The surface covered by this binder is a mostly helical patch, edged by loops and strands, on the iron-only hydrogenase system regulator from Eubacteriales. The binder is an antibody Fv, the paired variable domains of a heavy and a light chain. All structures and binding effects here come from computation, and none has been measured.

The target, which may be one domain of the protein: MRYIMGIQIGDQEQDEKRVKELLSRHGHIIKTRLGLHDNTSTKTTKGLILIEFIKGFDSEIAFMEAELSELPTVEVRQMTFTQ

The starting binder: VH: EVQLQESGPSLVKPSQTLSLTCSVTGDSLRIKYVSWIRKFPGNKLEYMGYINSSGTTFYHPSLKSRISITRDTSKNQHYLQLSSVTTEDTATYYCANFGLDYWGEGTLVTVSA VL: DIVLTQSPATLSVTPGDSVSLSCRASQSAFGFYHWYQQKSHESPRLLIKYTDELFSGIPSRFSGSGSGTDFTLSINSVETEDFGMYFCQQYSGFPSTFGGGTKLEIK

The two are predicted to dock like this:
Amino acid sequence: MRYIMGIQIGDQEQDEKRVKELLSRHGHIIKTRLGLHDNTSTKTTKGLILIEFIKGFDSEIAFMEAELSELPTVEVRQMTFTQ
Amino acid sequence: EVQLQESGPSLVKPSQTLSLTCSVTGDSLRIKYVSWIRKFPGNKLEYMGYINSSGTTFYHPSLKSRISITRDTSKNQHYLQLSSVTTEDTATYYCANFGLDYWGEGTLVTVSA
Amino acid sequence: DIVLTQSPATLSVTPGDSVSLSCRASQSAFGFYHWYQQKSHESPRLLIKYTDELFSGIPSRFSGSGSGTDFTLSINSVETEDFGMYFCQQYSGFPSTFGGGTKLEIK
């Protein structure tokens, strides 16, 4: 199973800082990281981070998702590919 | 302030199903994910499982055939069911948020004939 | 499962002493080690996250350190309120596991 996680961070410095700390701590399971930033005139988010995980870490990915989701302005979505 | 409170029967007979509810109250908009932990006599802690935002469950392998964790997000309630209990399931049961920085008071459940 | 071994099982000290509590993991949990205090008739209280991150509201006399599989909770100048049980936990993968605990008691 392949996991892609989208992490959208609201306009809140504390949440952005915490997301970066968690990504650093989970760095050993991250295969690819891509940052997308909203540069429009109406800024409602700090940006979107896309993560592809190394296979075989389903439990840690789930824990990371739960920890990120406890941050007030952070939305987490994931896309899984079977087989 | 965030508060978690376990409720349910304190005595369950062997082979029955243990059912507990965790109610989440207070000003935490983000405690939607509850973990279940139990403490056995002799101070041994066991992380039982949790349910994530998409409804996917993660269970301790030794419990996987007997455990069910569910939730009702409209009521801010989370549920633990443990089937086919034995006296070895006697423990204090806690609910906590995922980060384990907010814990309920715990409820002692005794499995006895 | 990652087995966490805490030592000593009991540590008897006088208030004002400085102490170290050990936690050893059977395999690496990549720094995802947490420490809890549990006093009689209370729920566990989080002290340290991620090996060395002091949780909000915890006195600075508590600190965590370690690397690889060997981790330490240190209490500088123990106070009477610090007596109780201490548990380490790893939370990097499932199942999360706890150590057997160290009882900190008055000498």
């Amino acid at each position: 199973m392949r996991y892609i996680m989208g992490i959208q961070i609201g306009d809140q410095e504390q949440d952005e800082k915490r997301v970066k700390e968690l990504l650093s701590r989970h760095g050993h399971i991250i295969k690819t990281r891509l940052g997308l930033h909203d540069n429009t005139s109406t800024k409602t988010t700090k940006g979107l981070i896309l993560i592809e995980f190394i296979k075989g870490f389903d439990s840690e990915i789930a824990f990371m998702e739960a920890e990120l989701s406890e941050l007030p302005t952070v939305e987490v979505r994931q896309m899984t590919f079977t087989q | 302030e965030v508060q978690l409170q376990e409720s349910g029967p304190s005595l369950v007979k062997p082979s029955q199903t243990l059912s507990l509810t965790c109610s989440v109250t207070g000003d935490s908009l983000r405690i939607k994910y509850v973990s279940w932990i139990r403490k056995f006599p002799g101070n041994k802690l066991e992380y039982m499982g949790y349910i994530n935002s998409s409804g996917t469950t993660f269970y301790h392998p030794s419990l996987k055939s007997r455990i069910s964790i569910t939730r009702d997000t409209s009521k801010n309630q989370h549920y633990l069911q443990l089937s086919s209990v034995t006296t070895e399931d006697t423990a204090t049961y806690y609910c906590a948020n995922f980060g384990l920085d907010y814990w309920g008071e715990g409820t002692l459940v005794t499995v006895s004939a | 499962d990652i087995v966490l071994t805490q030592s000593p099982a009991t540590l008897s000290v006088t208030p004002g002493d400085s102490v170290s509590l050990s936690c050893r993991a059977s395999q690496s949990a990549f720094g995802f080690y947490h420490w809890y205090q549990q006093k009689s008739h209370e729920s566990p209280r989080l002290l340290i996250k991620y090996t060395d991150e002091l949780f909000s509201g915890i006195p600075s006399r508590f600190s965590g350190s370690g690397s690889g599989t060997d981790f330490t909770l240190s209490i500088n100048s123990v106070e009477t309120e610090d007596f109780g049980m201490y548990f380490c936990q790893q939370y990097s993968g499932f199942p999360s596991t706890f150590g057997g605990g160290t009882k900190l008691e008055i000498k």

The patch offers positive charge at Arg18 and Arg25, negative charge at Glu60, Glu67 and Glu70, and nonpolar surface around Ala62, Phe63 and Ala66. Binder residues carry H: for the heavy chain or L: for the light chain, and target residues have no prefix. Numbering runs sequentially along each chain. Each round is built on, and compared with, the best design so far.

## Round 1: H:Phe98 and L:Ser92

What happens on changing H:phenylalanine 98 to valine, in CDR-H3, and L:serine 92 to histidine, in CDR-L3?

Result: The pair is expected to help, and both mutations carry forward. H:Phe98 lay against Phe63 and Ala66. The smaller valine keeps Ala66, while H:Leu100 takes up contact with Phe63. L:Ser92 only grazed Glu60, whereas histidine hydrogen-bonds to it and rests on Phe57. Nearby, L:Tyr91 and L:Gly93 gain backbone hydrogen bonds to Glu60 and Ser59, respectively. The loops may fit better together, but neither mutation can be credited alone.

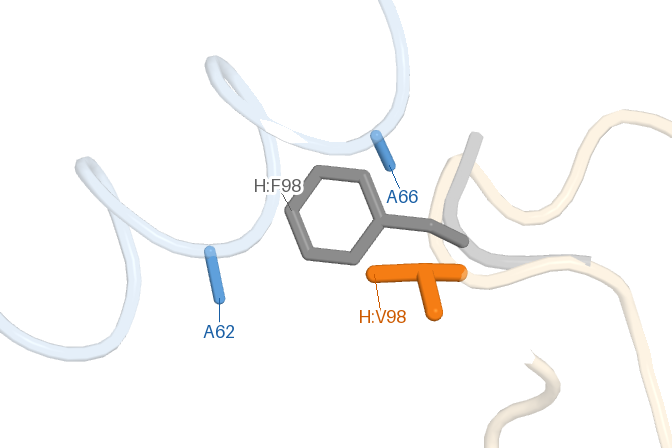
H:phenylalanine 98 to valine near Ala62 and Ala66, with the old binder laid onto the new pose, the old side chain gray, the new one orange and target residues blue. Throughout, dashed lines are the polar contacts of just the one model drawn; only those that persist from model to model count as bonds in the text.

## Round 2: H:Asn52 and H:Thr56

How does CDR-H2 respond to H:asparagine 52 to serine and H:threonine 56 to leucine?

Result: Predicted binding is about the same, and neither is kept. The old residues only brushed Glu65, Gln78 and Thr80. Serine now brushes Ala62, and leucine finds no stable partner. Contacts gained by H:Tyr50 and H:Phe58 may offset losses elsewhere.

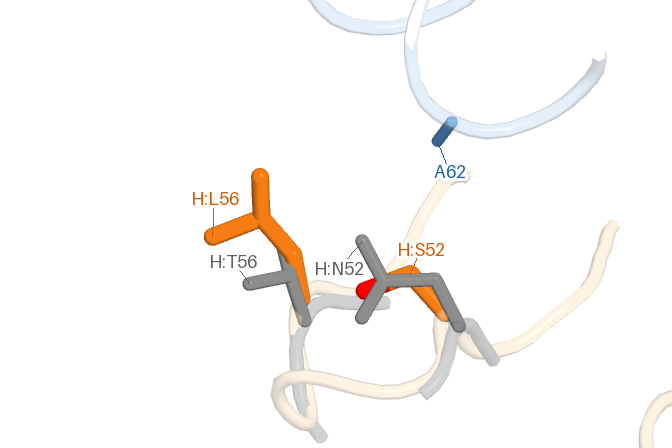
H:asparagine 52 to serine and H:threonine 56 to leucine, shown with Ala62 and the old binder overlaid on the new pose.

## Round 3: H:Gly99 and L:Pro95

What follows from H:glycine 99 to tyrosine, in CDR-H3, with L:proline 95 to methionine, in CDR-L3?

Result: By the model, this design is less likely to bind, so it is dropped. Glycine hardly reached the target. Tyrosine lies across Phe63, Ala66, Glu67 and Glu70 and hydrogen-bonds to Glu70, though H:Asn97 loses its own bond there. Methionine, like proline, just skims Ser59. Glycine and proline both shape loops, so replacing them may cost more than the new contacts return.

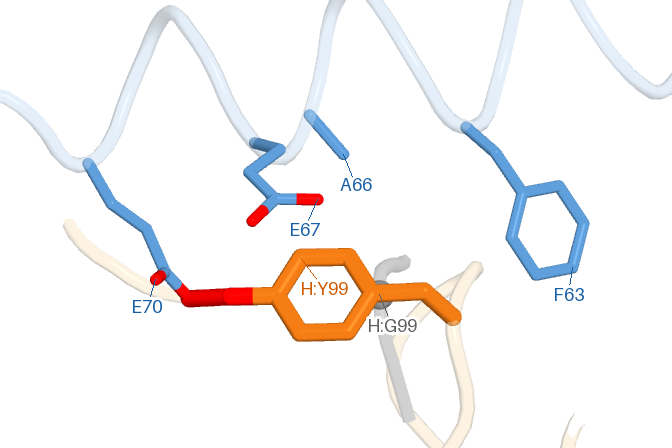
H:glycine 99 to tyrosine beside Phe63, Ala66, Glu67 and Glu70.

## Round 4: L:Phe30

Does L:phenylalanine 30 to tyrosine, in CDR-L1, make a difference?

Result: The model sees no real change, and phenylalanine stays. Either ring sits against His28, and the added hydroxyl picks up no new bond to the target.

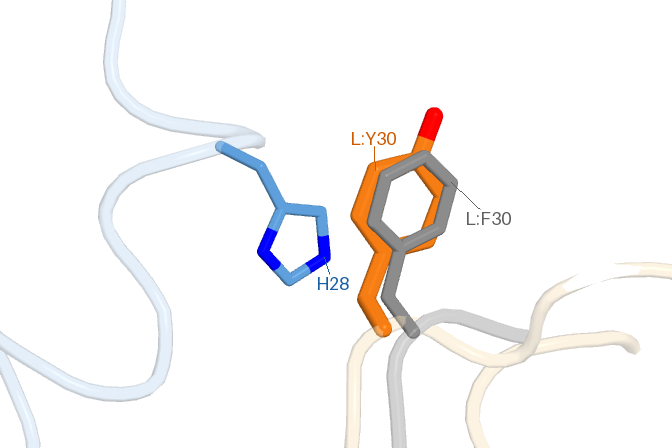
L:phenylalanine 30 to tyrosine next to His28.

## Round 5: H:Ser54 and L:Tyr91

What about H:serine 54 to alanine, in CDR-H2, with L:tyrosine 91 to aspartate, in CDR-L3?

Result: These mutations are expected to hurt and are discarded. Alanine gives up only a faint contact with Gln78. L:Tyr91 leaned on Phe63 and shared a backbone hydrogen bond with Glu60; aspartate loses the bond and scarcely reaches Phe63. A negative charge between an aromatic ring and a glutamate is a plausible cause, though it is not tested alone.

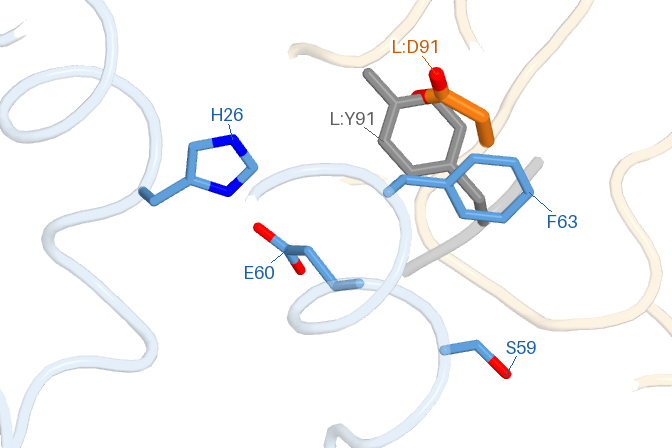
L:tyrosine 91 to aspartate among His26, Ser59, Glu60 and Phe63.

## Round 6: H:Phe58 and H:Val98

How does the design fare with H:phenylalanine 58 to alanine, in CDR-H2, and H:valine 98 to phenylalanine?

Result: Binding becomes less likely in the model, and both are set aside. Alanine loses the contact that H:Phe58 made with Asp58. The restored H:Phe98 meets Ala62 and Phe63 instead of Ala66, and H:Leu100 loses Phe63. Together with round 1, this suggests the large ring competes with its neighbour, but the loss at H:58 could matter as much.

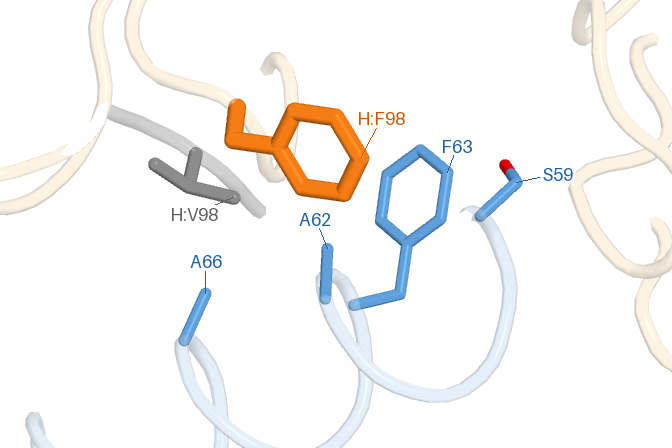
H:valine 98 to phenylalanine near Ser59, Ala62, Phe63 and Ala66.

## Round 7: L:Lys49 and L:Tyr50

What comes of L:lysine 49 to arginine, in the framework, and L:tyrosine 50 to leucine, in CDR-L2?

Result: The combination is expected to hurt, so it goes no further. Arginine keeps lysine's salt bridge to Glu67 and adds one to Glu70. Tyrosine touched Leu22, Arg25 and Glu67, hydrogen-bonding to the last, while leucine retains only Arg25. Losing the polar link from L:50 to Glu67 may outweigh the new salt bridge.

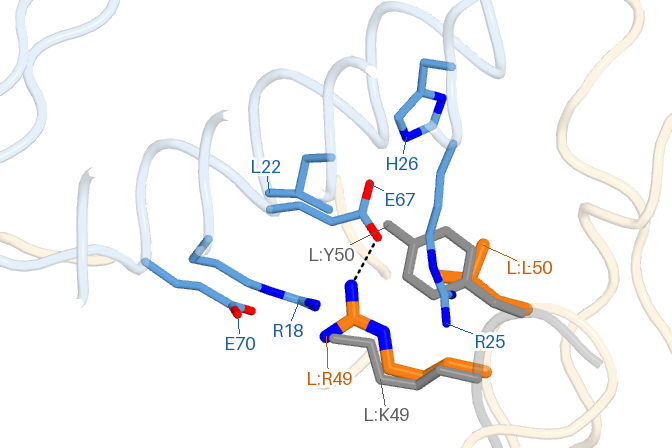
L:tyrosine 50 to leucine and L:lysine 49 to arginine, with Arg18, Leu22, Arg25, Glu67 and Glu70.

## Round 8: L:Tyr50

What does L:tyrosine 50 to arginine do by itself?

Result: Predicted binding holds roughly level, and tyrosine remains. Arginine still lies along Arg25 and, unlike leucine, keeps a polar link to Glu67, now a salt bridge. It also brings positive charge close to Arg18 and Arg25, and L:Glu53 loses its bridge to Arg18. Attraction and repulsion may cancel.

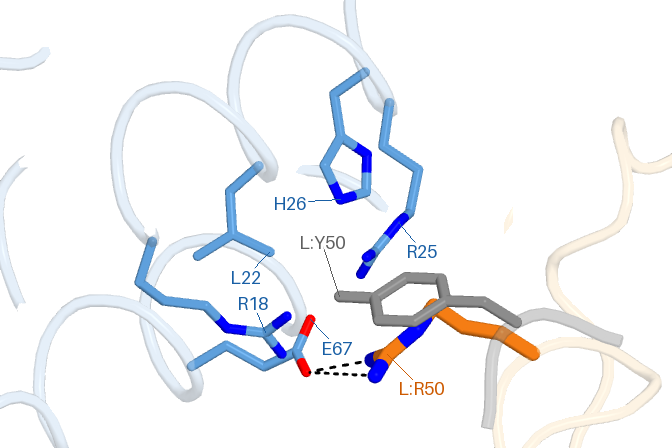
L:tyrosine 50 to arginine among Arg18, Leu22, Arg25, His26 and Glu67.

## Round 9: L:Lys49

What is the effect of reversing a charge, with L:lysine 49 to glutamate?

Result: The model makes this design less likely to bind, and lysine is retained. Lysine sat near the like-charged Arg18 but formed a salt bridge with Glu67. Glutamate replaces that bridge with repulsion, and L:Tyr50 slips off Leu22. Pairing with Glu67 appears to matter more here than avoiding Arg18.

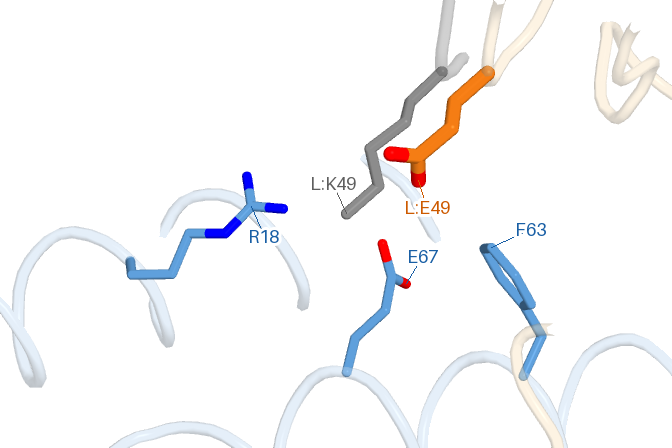
L:lysine 49 to glutamate near Arg18, Phe63 and Glu67.

## Round 10: H:Asn52 and H:Gly99

How do H:asparagine 52 to glutamine and H:glycine 99 to tryptophan work together?

Result: They are expected to hurt, and neither carries forward. Both old residues had only marginal contacts. Glutamine now reaches Ala62, and tryptophan presses on Phe63 and Glu67, but CDR-L3 loses backbone hydrogen bonds to Ser59 and a contact with Asp58. As in round 3, a large ring at H:99 may disturb its surroundings, though again it comes with a second mutation.

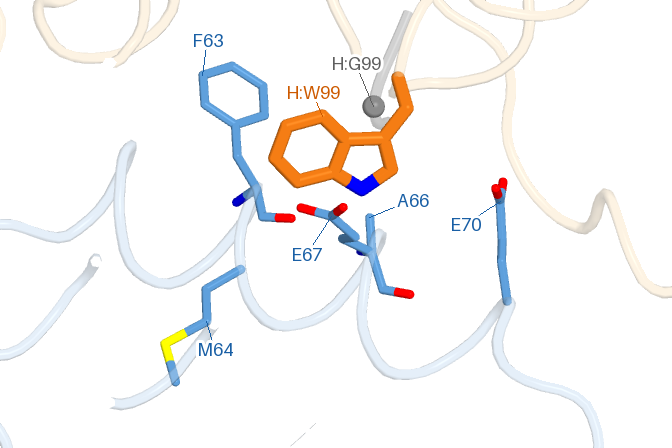
H:glycine 99 to tryptophan beside Phe63, Met64, Ala66, Glu67 and Glu70.

## Round 11: H:Arg30 and L:Phe30

What changes with H:arginine 30 to histidine, in CDR-H1, and L:phenylalanine 30 to tryptophan?

Result: The prediction hardly moves, so the best design so far stands. Arginine touched Pro72 and hydrogen-bonded to the backbone of Leu71 and Pro72, while histidine makes no lasting contact. Tryptophan meets His28 as phenylalanine did. The arginine's bonds therefore look dispensable, unless the larger ring compensates.

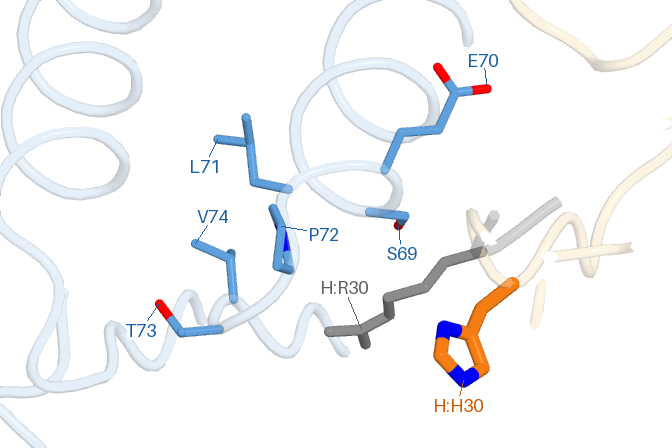
H:arginine 30 to histidine near Glu70, Leu71 and Pro72.

## Round 12: L:Glu53

Where does L:glutamate 53 to tyrosine, in CDR-L2, lead?

Result: The design is about as likely to bind, by the model, and glutamate stays. Salt bridges to Arg18 and Arg25 disappear, but so does an unfavourable closeness to Glu67. Tyrosine lies against Arg25 and hydrogen-bonds to Glu21. The binder also shifts position, so this is more than a local trade.

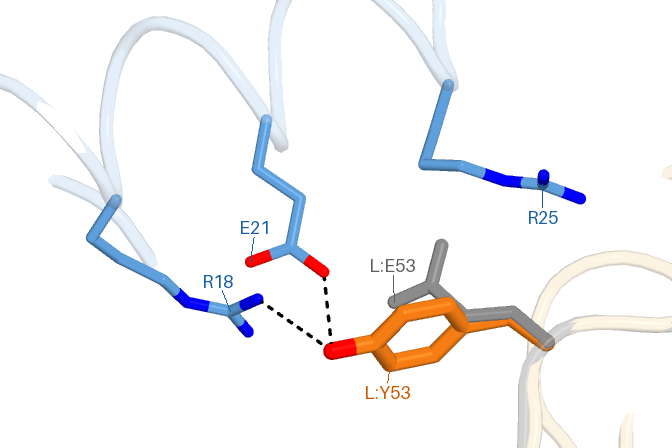
L:glutamate 53 to tyrosine with Arg18, Glu21 and Arg25, the old binder laid onto the new pose.

## Round 13: L:Phe94

How does CDR-L3 take L:phenylalanine 94 to histidine?

Result: This mutation is expected to help, and it joins the best design so far. Histidine preserves phenylalanine's contact with Asp58 and adds a hydrogen bond to Ser59. Other hydrogen bonds lapse, from L:Gly93 to Ser59 and from L:Tyr50 to Glu67. Even so, a polar ring seems to suit this polar stretch better than a purely hydrophobic one.

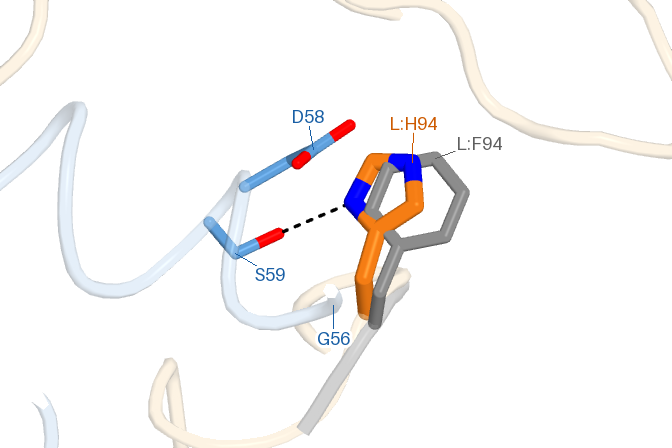
L:phenylalanine 94 to histidine beside Gly56, Asp58 and Ser59.

## Round 14: H:Val98 and L:His92

What happens with H:valine 98 to glutamine and L:histidine 92 to serine?

Result: The modelled effect is neutral, and neither is adopted. Glutamine holds Ala66 but lets go of Ala62. Serine loses Phe57 yet keeps the hydrogen bond to Glu60, and L:Tyr50 gains His26. That bond may matter more at L:92 than the ring itself.

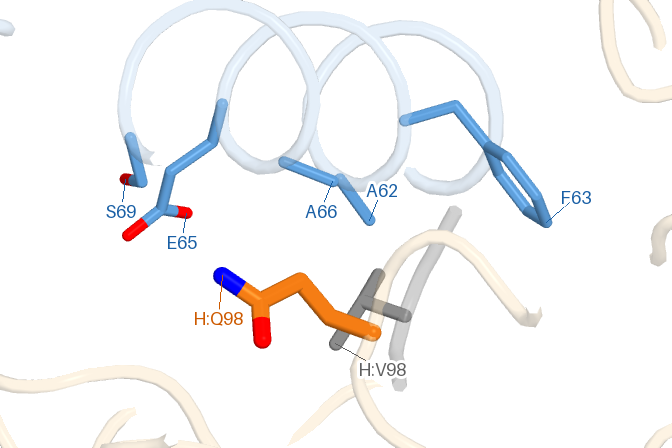
H:valine 98 to glutamine near Ala62, Phe63, Glu65 and Ala66.

## Round 15: H:Ser54

Does H:serine 54 to aspartate alter the picture?

Result: It is expected neither to help nor to hurt, so serine stays. Aspartate firms up a faint contact with Gln78 and hydrogen-bonds to the Thr80 backbone. H:Asn97 meanwhile loses its bond to Glu70, which may cancel the gain.

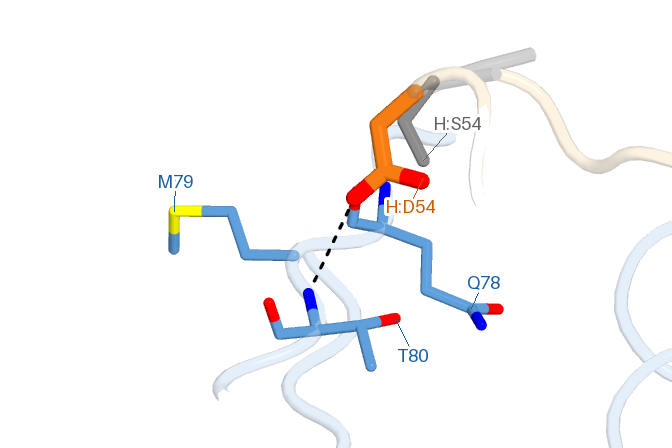
H:serine 54 to aspartate alongside Gln78, Met79 and Thr80.

## Round 16: L:Phe32

What does L:phenylalanine 32 to alanine do in CDR-L1?

Result: By the model, the design is more likely to bind, and alanine carries forward. The ring touched Arg25, His26, His28 and Glu60, whereas alanine only grazes Glu60. With the ring gone, L:Tyr50 reaches His26 and L:Asp52 forms a salt bridge with Arg25. Despite its broad contact, phenylalanine may have been obstructing better partners for this charged, polar patch.

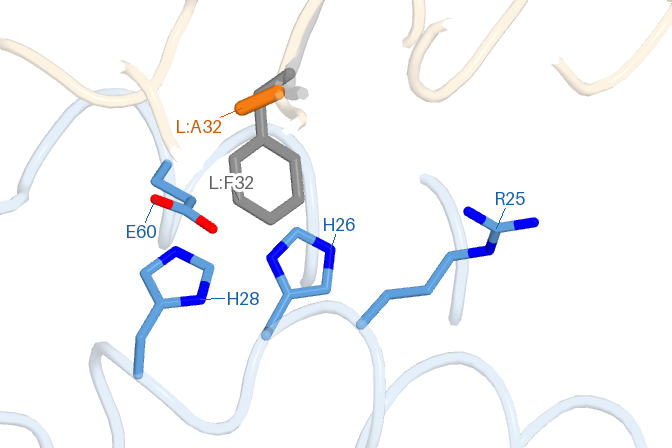
L:phenylalanine 32 to alanine near Arg25, His26, His28 and Glu60.

## Round 17: L:Gly31 and L:His94

What follows from L:glycine 31 to aspartate, in CDR-L1, and L:histidine 94 to aspartate?

Result: Together they are expected to help, and both are kept. Glycine had no stable contact, but L:Asp31 forms a salt bridge with Arg25. L:Asp94 retains histidine's contact with Asp58 and its bond to Ser59, adding contact with Phe57 and hydrogen bonds to the backbone of Asp58 and Ser59. Backbone NH groups are good partners for a carboxylate, which may offset the nearby charge of Asp58. The two contributions cannot be separated.

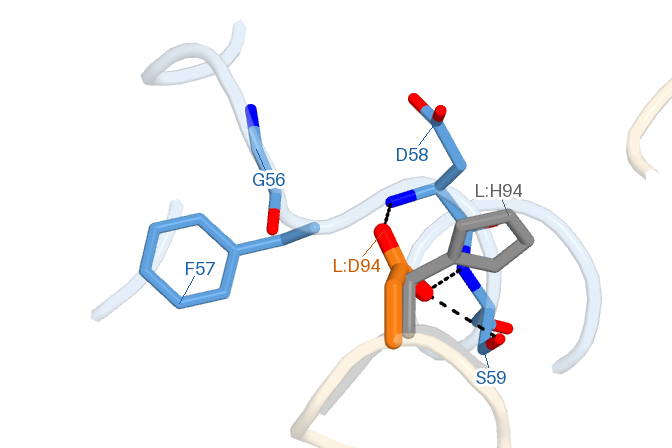
L:histidine 94 to aspartate beside Gly56, Phe57, Asp58 and Ser59.

## Round 18: H:Gly99 and L:Tyr91

How do H:glycine 99 to asparagine and L:tyrosine 91 to asparagine fare?

Result: Predicted binding is essentially unchanged, and neither is kept. H:Asn99 goes beyond glycine's light touch, resting on Phe63 and Ala66 and hydrogen-bonding to Glu67 and Glu70. L:Asn91 preserves tyrosine's contact with Phe63 and its backbone bond to Glu60, which aspartate did not, though L:Gln89 loses Phe63. Both sites seem to tolerate a small, neutral amide, at least in combination.

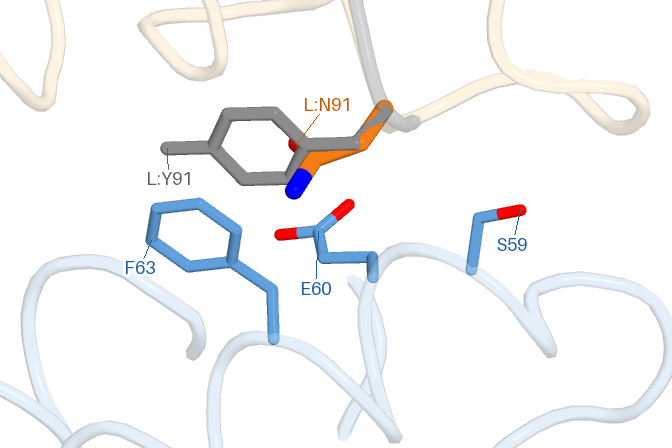
L:tyrosine 91 to asparagine near Ser59, Glu60 and Phe63.

## What this target wants

The best design overall comes from round 17 and carries H:Val98, L:Asp31, L:Ala32, L:His92 and L:Asp94. By the model, it is far more likely to bind than the starting design, and its interface is predicted with confidence.

Its sequence: VH: EVQLQESGPSLVKPSQTLSLTCSVTGDSLRIKYVSWIRKFPGNKLEYMGYINSSGTTFYHPSLKSRISITRDTSKNQHYLQLSSVTTEDTATYYCANVGLDYWGEGTLVTVSA VL: DIVLTQSPATLSVTPGDSVSLSCRASQSAFDAYHWYQQKSHESPRLLIKYTDELFSGIPSRFSGSGSGTDFTLSINSVETEDFGMYFCQQYHGDPSTFGGGTKLEIK

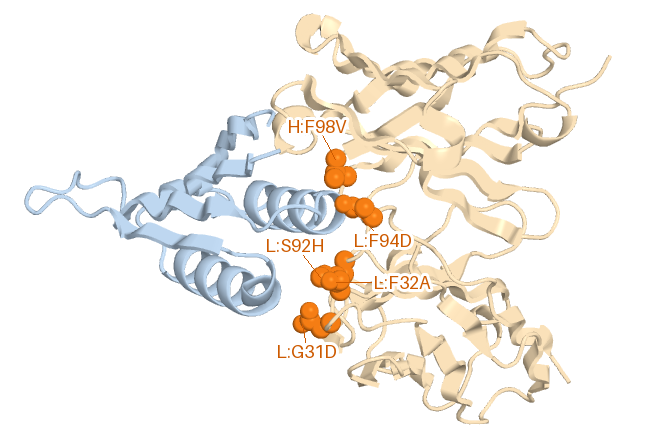
The whole final complex, with the target pale blue, the binder pale orange and side chains that differ from the start as orange spheres.

The predictions favor a light chain that matches the target's charges. L:Asp31, L:Asp52 and L:Glu53 gather around Arg25, with L:Glu53 also reaching Arg18, although tyrosine does about as well there. Glu67 calls for a positive partner at L:49. Beside it, L:50 suits a long side chain with a polar tip, such as tyrosine, while a small residue at L:32 appears to give CDR-L2 room. Any of the aromatic rings tried at L:30 serves against His28.

From Phe57 to Glu60, the predictions favor hydrogen bonding: a donor for Glu60 at L:92, a polar residue such as aspartate at L:94, and a neutral residue at L:91 that preserves the backbone bond. Around Ala62 and Phe63 they favor modest bulk, with H:Val98 on Ala62, H:Leu100 and L:Tyr91 on Phe63, and a small residue at H:99.

The clearest thing to avoid is a negative charge at L:49. Aspartate at L:91, leucine at L:50, alanine at H:58 and large rings at H:98 or H:99 are also suspect, though each was predicted to hurt only alongside another mutation. On this surface, the model rewards well-matched chemistry and room for neighbouring residues more consistently than sheer contact.